Substitutions in a minibinder against a DUF892 family protein

Target, a DUF892 family protein from Geobacteraceae: MANKPIAIYLNDHLAGSVTALQILDSLLKRQTGTTLERALAELRSEIADDRRELEILMARLHIPESSTRKTAAWFSEKLYELKAQVDDPSGQLFLLEALDTLSIGIEGKALLWKALDAAAKSVHALQGMEYDYLIQRAAAQRNLVEKMRLRAARSALANGT

Starting binder, 63 residues: MGFFLLFFIFFYLSKLSSQLDGGSSALVRMLKRDLREREDDDDEDGKALKSMIRELIELVESS

Predicted starting complex, target first:
């Protein structure tokens, strides 16, 4: 059961969603009180909801969640450690690079939903999820990230000249 | 561990390391230190983390 391709695929994406939320938590600490705080908090809430949807699906499929506690703790430590060493007083390059990464992560989530939607043609247990809605929600999330990302780029890449 | 998580972490850590003195060499030293510190970490979660760190080192060194 645990070595089935679907179990590997779903656990990989579930772990990726944890990592994306850790990046968002790191960003939110820096953006407290800024004009981006509300949008980042909304994005974090939606991505957490999408993670719960994946967990519900995995439970329905009887796929146990792999333990990622040590990897998550390690990644959190690396984010803290690297941020302390970066010389970016405005924080705008750091913001831009985190948003680049989140955009890639959200597209990975869209790819997950599209793959499950395709497999649902032959795997009955995958039917009943609202894949079209989840795909469109990921696209909207990426558009929101793109707006923030381009704003950060204008600040980070022009002001150093 | 799956390929998506590995490449997601690799991508972000590589971007952050470009802002460090020493760049990717500094990241490799940090990752090798972390492996040494976890030498005795042998439960399934610890083994998975060590495996991922080894793969990250290879990716950073080859990039």
């Amino acid at each position: 059961m645990a070595n089935k391709p679907i179990a590997i695929y779903l656990n990989d994406h579930l772990a990726g969603s944890v990592t994306a939320l850790q990046i968002l938590d790191s960003l939110l600490k820096r953006q407290t009180g800024t004009t981006l705080e509300r949008a980042l908090a909304e994005l974090r809430s939606e991505i957490a909801d999408d993670r719960r949807e994946l967990e519900i699906l995995m439970a329905r499929l009887h796929i146990p969640e792999s333990s990622t506690r040590k990897t998550a703790a390690w990644f959190s430590e690396k984010l803290y450690e690297l941020k302390a060493q970066v010389d970016d007083p405005s924080g705008q390059l750091f913001l831009l690079e985190a948003l680049d990464t989140l955009s890639i992560g959200i597209e990975g989530k869209a790819l997950l939903w599209k793959a499950l939607d395709a497999a649902a043609k032959s795997v009955h247990a995958l039917q009943g999820m609202e894949y079209d809605y989840l795909i469109q929600r990921a696209a909207a999330q990426r558009n929101l990230v793109e707006k923030m990302r381009l704003r950060a780029a204008r600040s980070a890449l022009a002001n150093g000249t | 561990m799956g390929f998506f998580l590995l490449f997601f972490i690799f991508f972000y850590l590589s971007k952050l390391s470009s802002q460090l003195d020493g760049g990717s060499s500094a990241l490799v030293r940090m990752l090798k230190r972390d492996l040494r510190e976890r030498e005795d970490d042998d439960d399934e979660d610890g083994k998975a983390l060590k495996s991922m760190i080894r793969e990250l080192i290879e990716l950073v060194e080859s990039s």

The site was largely helical. Binder helix 1 lay along target residues D12 to I23 and L93 to G108, and also reached F75, L79 and L82. Binder helices 2 and 3 and the loop between them covered the target stretch from S67 to L82, converging on K70 and W74. All structures and effects on binding reported here came from computation, not experiment. Each step modified the working design, the best one up to that point, and was compared with it.

In step 1, the D45->Y form was predicted to perform far worse than the working design. Binder D45, in helix 3, had hydrogen-bonded to target S67 and to the backbone of R69 and K70. Tyrosine kept only the K70 bond, and binder D41 lost its salt bridge to K70. A carboxylate probably suited this loop-to-helix junction better than a bulky ring.

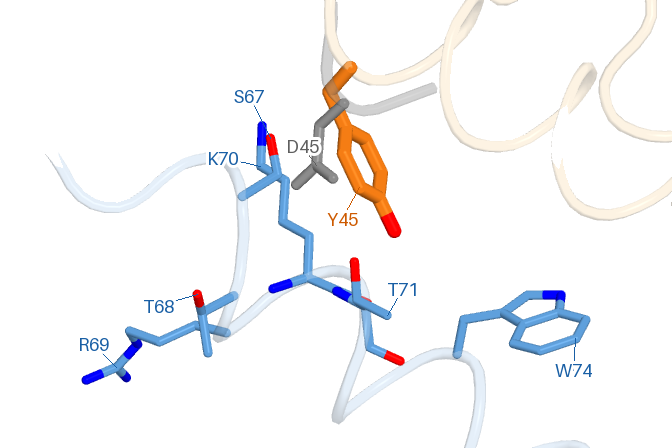
D45->Y beside target S67, R69 and K70, with the old side chain gray, the new one orange and target residues blue. Throughout, dashed lines are the polar contacts of just the one model drawn; the text goes by what most predictions agree on, which may be fewer bonds.

In step 2, the binder bearing F3->Y, K15->R and L56->F was modelled to engage the target far less tightly. In helix 1, position 3 lost its backbone hydrogen bond to target D12, and position 15 lost its contacts with E97 and D100, including the D100 salt bridge. Binder F4 also left target H13, G16 and G108, while F56 still touched W74. Helix 1 seemed to have loosened, but no single substitution could be blamed.

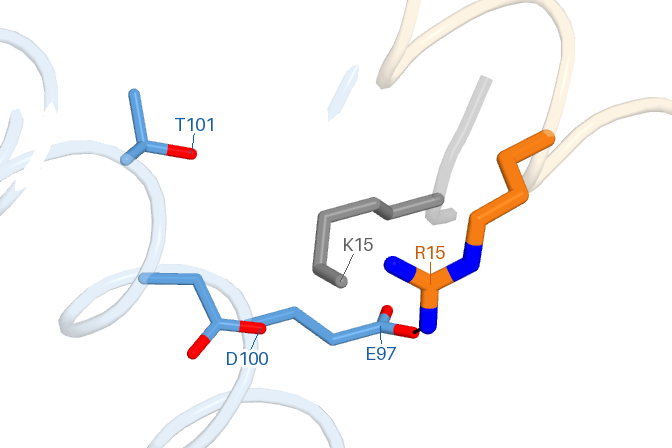
K15->R with target E97, D100 and T101.

In step 3, the L5->M variant lost predicted affinity. Methionine preserved the backbone hydrogen bond to target D12 and the packing against A15, and additionally reached T71. These contacts did not explain the decline.

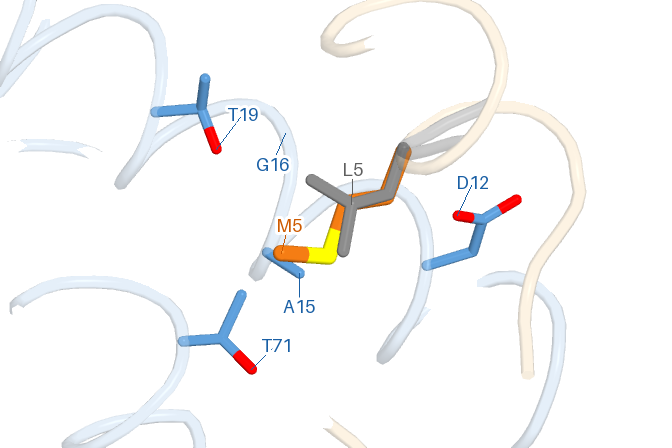
L5->M with target D12, A15 and T71.

In step 4, the computed affinity of the L49->A variant was on a par with the working design. Leucine in helix 3 had rested against target K70, T71 and W74, whereas alanine reached only K70, and binder M52 lost T71 and W74 too. This packing apparently contributed little. The substitution was not kept.

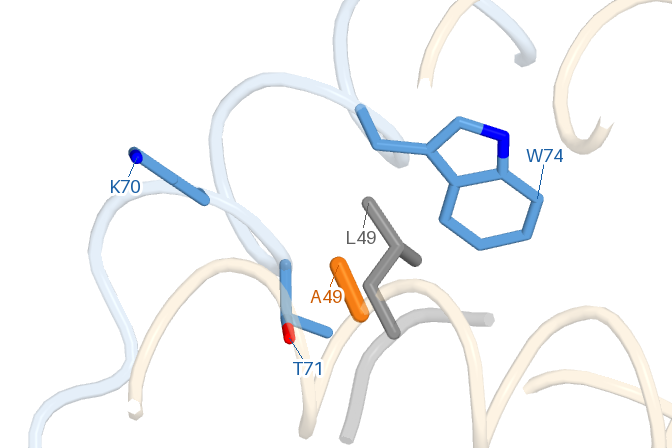
L49->A with target K70, T71 and W74.

In step 5, the predicted affinity conferred by F4->R, F8->L and I53->F trailed far behind that of the working design. Binder F4 had covered target H13, G16 and G108, and F8 had sat among T19, A20, I23, T101 and G105. R4 only grazed D12, L8 made no lasting contact and the binder shifted, although F53 stayed on W74. Glycine and alanine leave room on a helix surface for flat rings, so losing both rings was a plausible, though not isolated, cause.

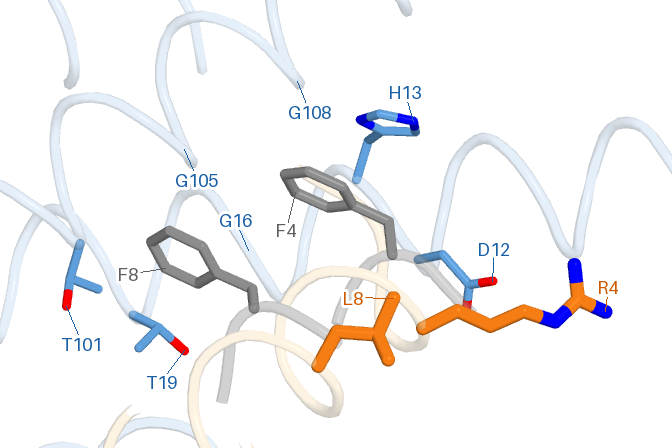
F4->R and F8->L with target H13, G16, T19, T101, G105 and G108.

In step 6, the form with G2->N, M30->N and D45->Y performed far worse in the calculation. Binder G2 had only brushed target D12, M30 had lain against E81 and L82, and D45 had bonded near S67. The variant could not be placed on the target with confidence, so its contacts were unknown. D45->Y had been costly alone and may have accounted for much of the loss.

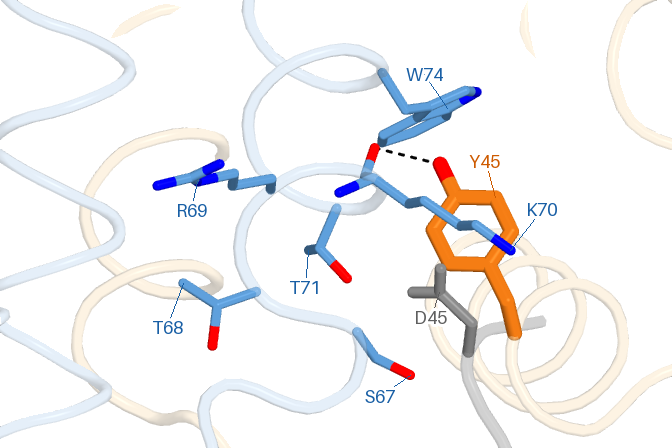
D45->Y with target S67, R69 and K70.

In step 7, the binder bearing F8->H was predicted to engage the target less tightly. Histidine remained against target T19, T101 and G105 and hydrogen-bonded to the T101 backbone, but no longer reached A20 or I23. The new bond apparently did not compensate for placing a smaller, polar ring in a mostly nonpolar hollow.

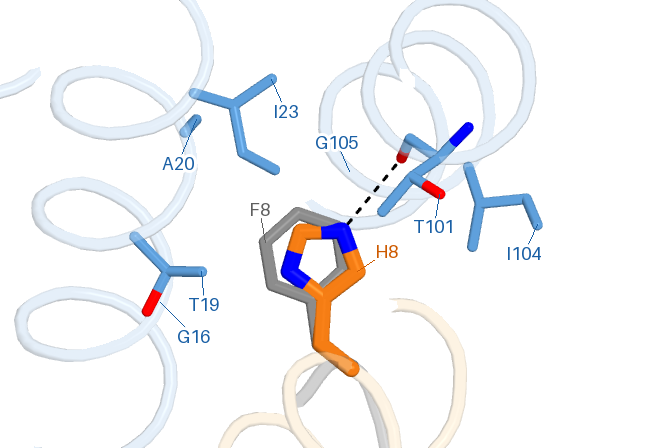
F8->H with target T19, A20, I23, T101 and G105.

In step 8, the M30->H variant suffered a large loss of computed affinity. Histidine in helix 2 kept target L82, gave up E81 and hydrogen-bonded to Q85. Farther away, binder F4 and L5 lost their backbone bonds to target D12. A polar ring here may have disturbed the seating of the whole binder.

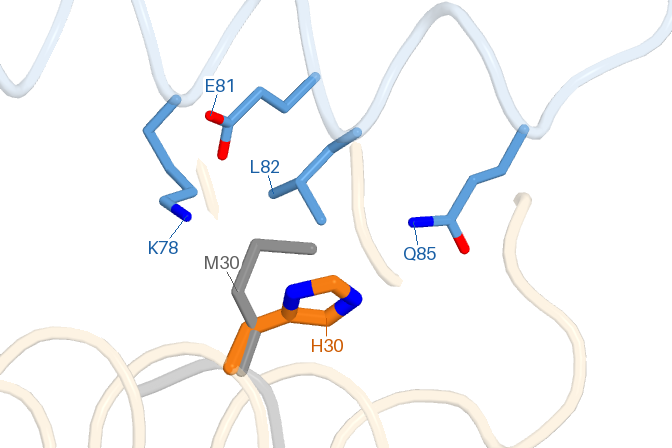
M30->H with target E81, L82 and Q85.

In step 9, the F3->L variant's affinity was about level with the working design in silico. Both residues hydrogen-bonded to target D12 through the backbone, an interaction that needs no aromatic side chain. The substitution was not adopted.

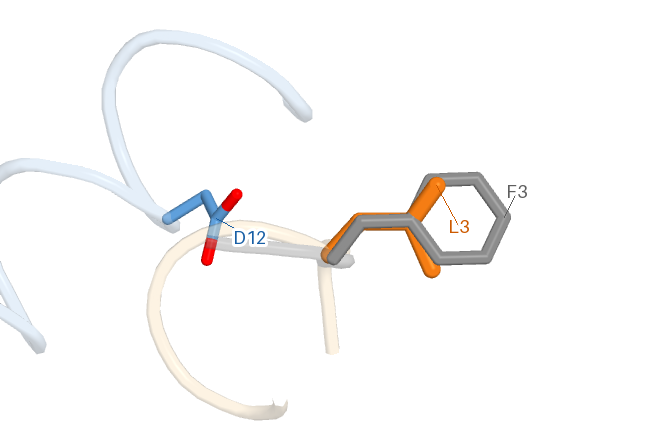
F3->L with target D12.

In step 10, the predicted affinity conferred by Y12->F exceeded that of the working design. Binder Y12 had occupied a pocket formed by target I23, F75, L79, A98 and T101, with no hydrogen bond to the target. Phenylalanine kept these contacts and added F94 and E97, while binder F4 gained G105. Removing the hydroxyl probably avoided burying an unpaired polar group and let the ring settle. This variant became the working design.

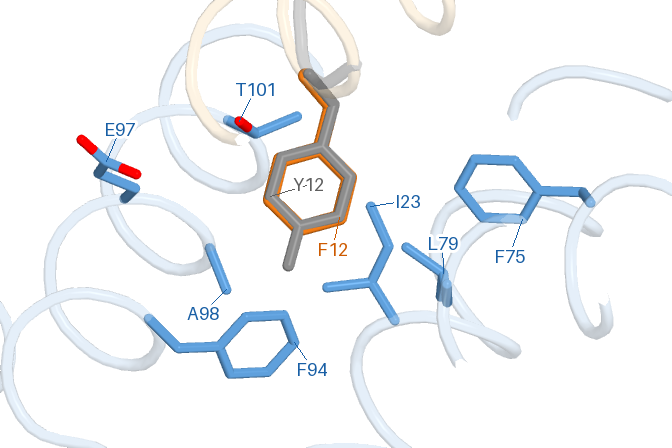
Y12->F with target I23, F75, L79, F94, E97, A98 and T101.

In step 11, the form with F3->P, K15->Q and Q19->H was predicted to outperform the working design. Q15 replaced the salt bridge to target D100 with hydrogen bonds to D100 and T101. H19 retained the contacts with V86 and L93 and the hydrogen bond to E97, and also packed against E97. P3, which has no backbone NH, scarcely met D12, and binder L13 gained target L82. Neutral hydrogen-bond donors may have fitted this acidic edge well, but the individual contributions were unresolved. All three were carried forward.

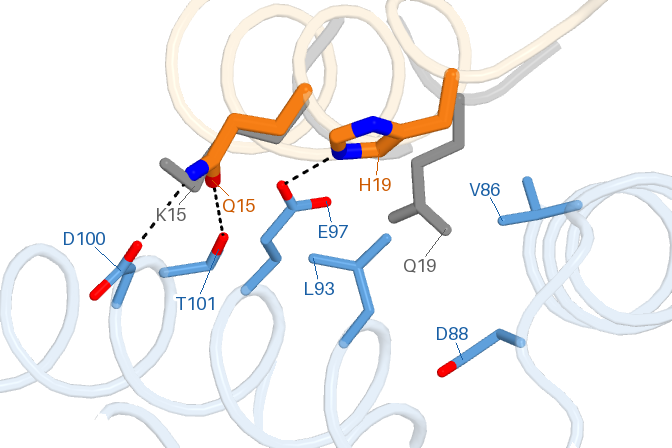
K15->Q and Q19->H with target V86, L93, E97, D100 and T101.

In step 12, the binder bearing L16->M, M30->I and D45->E was modelled to engage the target about as tightly as the working design. M16 kept target F94 and traded L82 for V86, while I30 kept E81 and traded L82 for K78. E45 reproduced the hydrogen bonds of aspartate to S67, R69 and K70, consistent with a preference for a carboxylate. The set was not retained.

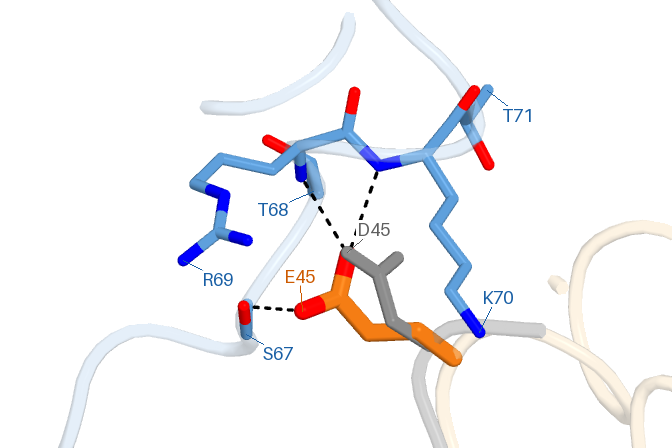
D45->E with target S67, R69 and K70.

In step 13, the variant with L6->A, H19->R and E37->R lost predicted affinity. Position 6 had no stable target contact before or after. R19 formed a salt bridge with target E97 in place of histidine's packing and hydrogen bond there. R37 gained a salt bridge to target E77, but binder D34 came close to that same negative charge. The added ion pairs thus brought no net benefit.

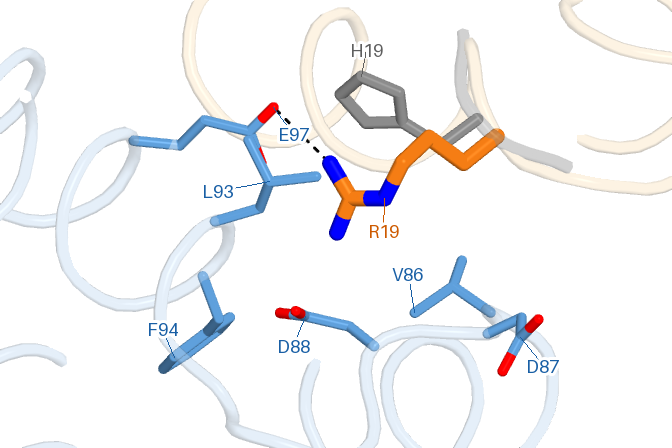
H19->R with target V86, L93 and E97.

In step 14, the computed affinity of the variant with P3->I, Q15->K and H19->R declined relative to the working design. I3 restored the backbone bond to target D12. K15 and R19 formed salt bridges with D100 and E97, at the expense of the hydrogen bond to T101 and the ring packing on E97. H19->R was shared with step 13, which made it a likely contributor, though it was never tested alone.

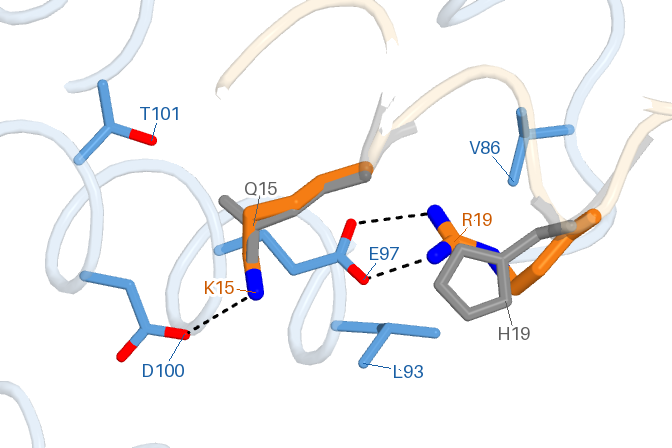
Q15->K and H19->R with target L93, E97, D100 and T101.

In step 15, the predicted affinity conferred by E37->R roughly equalled that of the working design. Glutamate in helix 2 had made no persistent target contact, and arginine only skimmed target E77, which binder D34 again approached. This suggested that E37->R alone had not caused the decline in step 13. It was not kept.

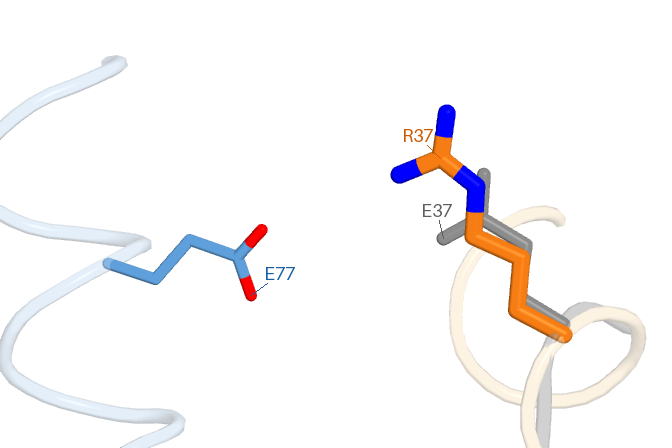
E37->R with target E77.

In step 16, the M30->I form performed on a par with the working design in the calculation. As in step 12, isoleucine packed against target K78 and E81 instead of E81 and L82. Given the result with histidine, nonpolar character seemed to matter more than exact shape. Methionine was retained.

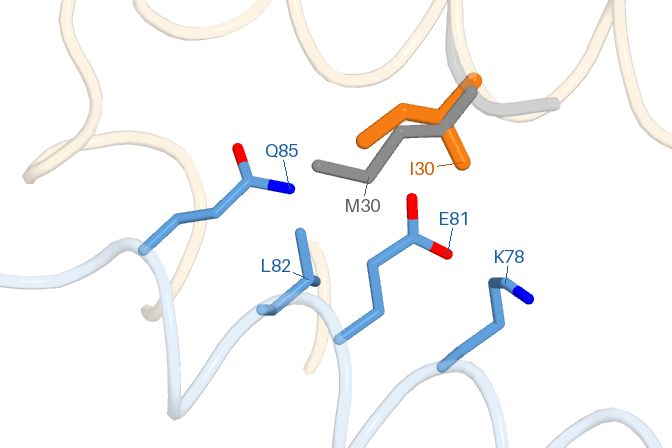
M30->I with target K78, E81 and L82.

In step 17, the binder bearing E39->K was predicted to engage the target about as tightly as the working design. Neither residue at this loop position made steady contact with the target, which probably explained why reversing the charge mattered little. The substitution was not kept.

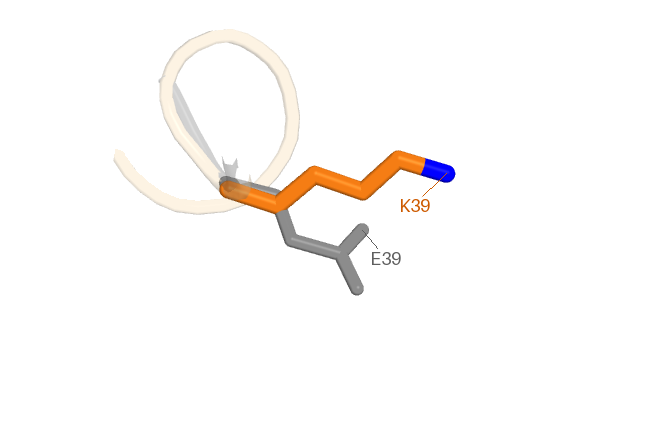
E39->K, with no target residue near enough to be drawn.

The best design overall was that of step 11, carrying F3->P, Y12->F, K15->Q and Q19->H. It had a confidently modelled interface and was predicted to bind far better than the starting binder.

Final binder: MGPFLLFFIFFFLSQLSSHLDGGSSALVRMLKRDLREREDDDDEDGKALKSMIRELIELVESS

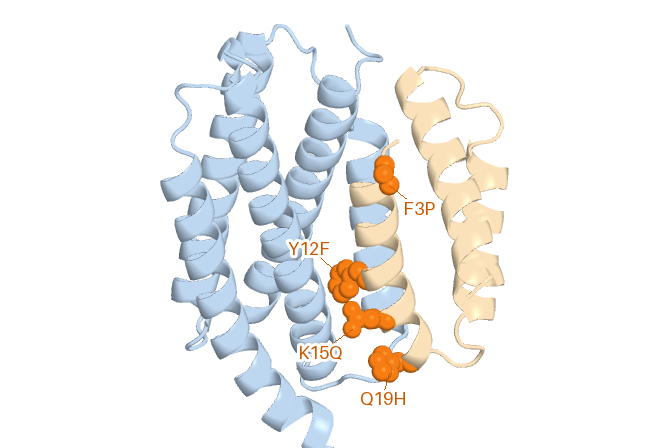
The final complex, with the target pale blue, the binder pale orange and side chains that differ from the start as orange spheres.

Taken together, the predictions favored a nonpolar, aromatic face on binder helix 1: F4 over target G16 and G108, F8 between A20 and G105, and F12 in the pocket lined by I23, F75 and L79. Histidine at position 8 and tyrosine at 12 were less suitable, and leucine was preferred to methionine at 5. Beside target E97 and D100, the neutral binder residues Q15 and H19 fared better than lysine and arginine, although only combinations were tested.

Elsewhere, the predictions favored a nonpolar side chain at binder position 30, near target E81, and a carboxylate at 45, bonding to target S67 and the backbone of R69 and K70. Histidine at 30 and tyrosine at 45 were the single substitutions most to be avoided. Binder positions 3, 37, 39 and 49 tolerated the changes tested singly, and extra salt bridges were no guarantee of higher predicted affinity.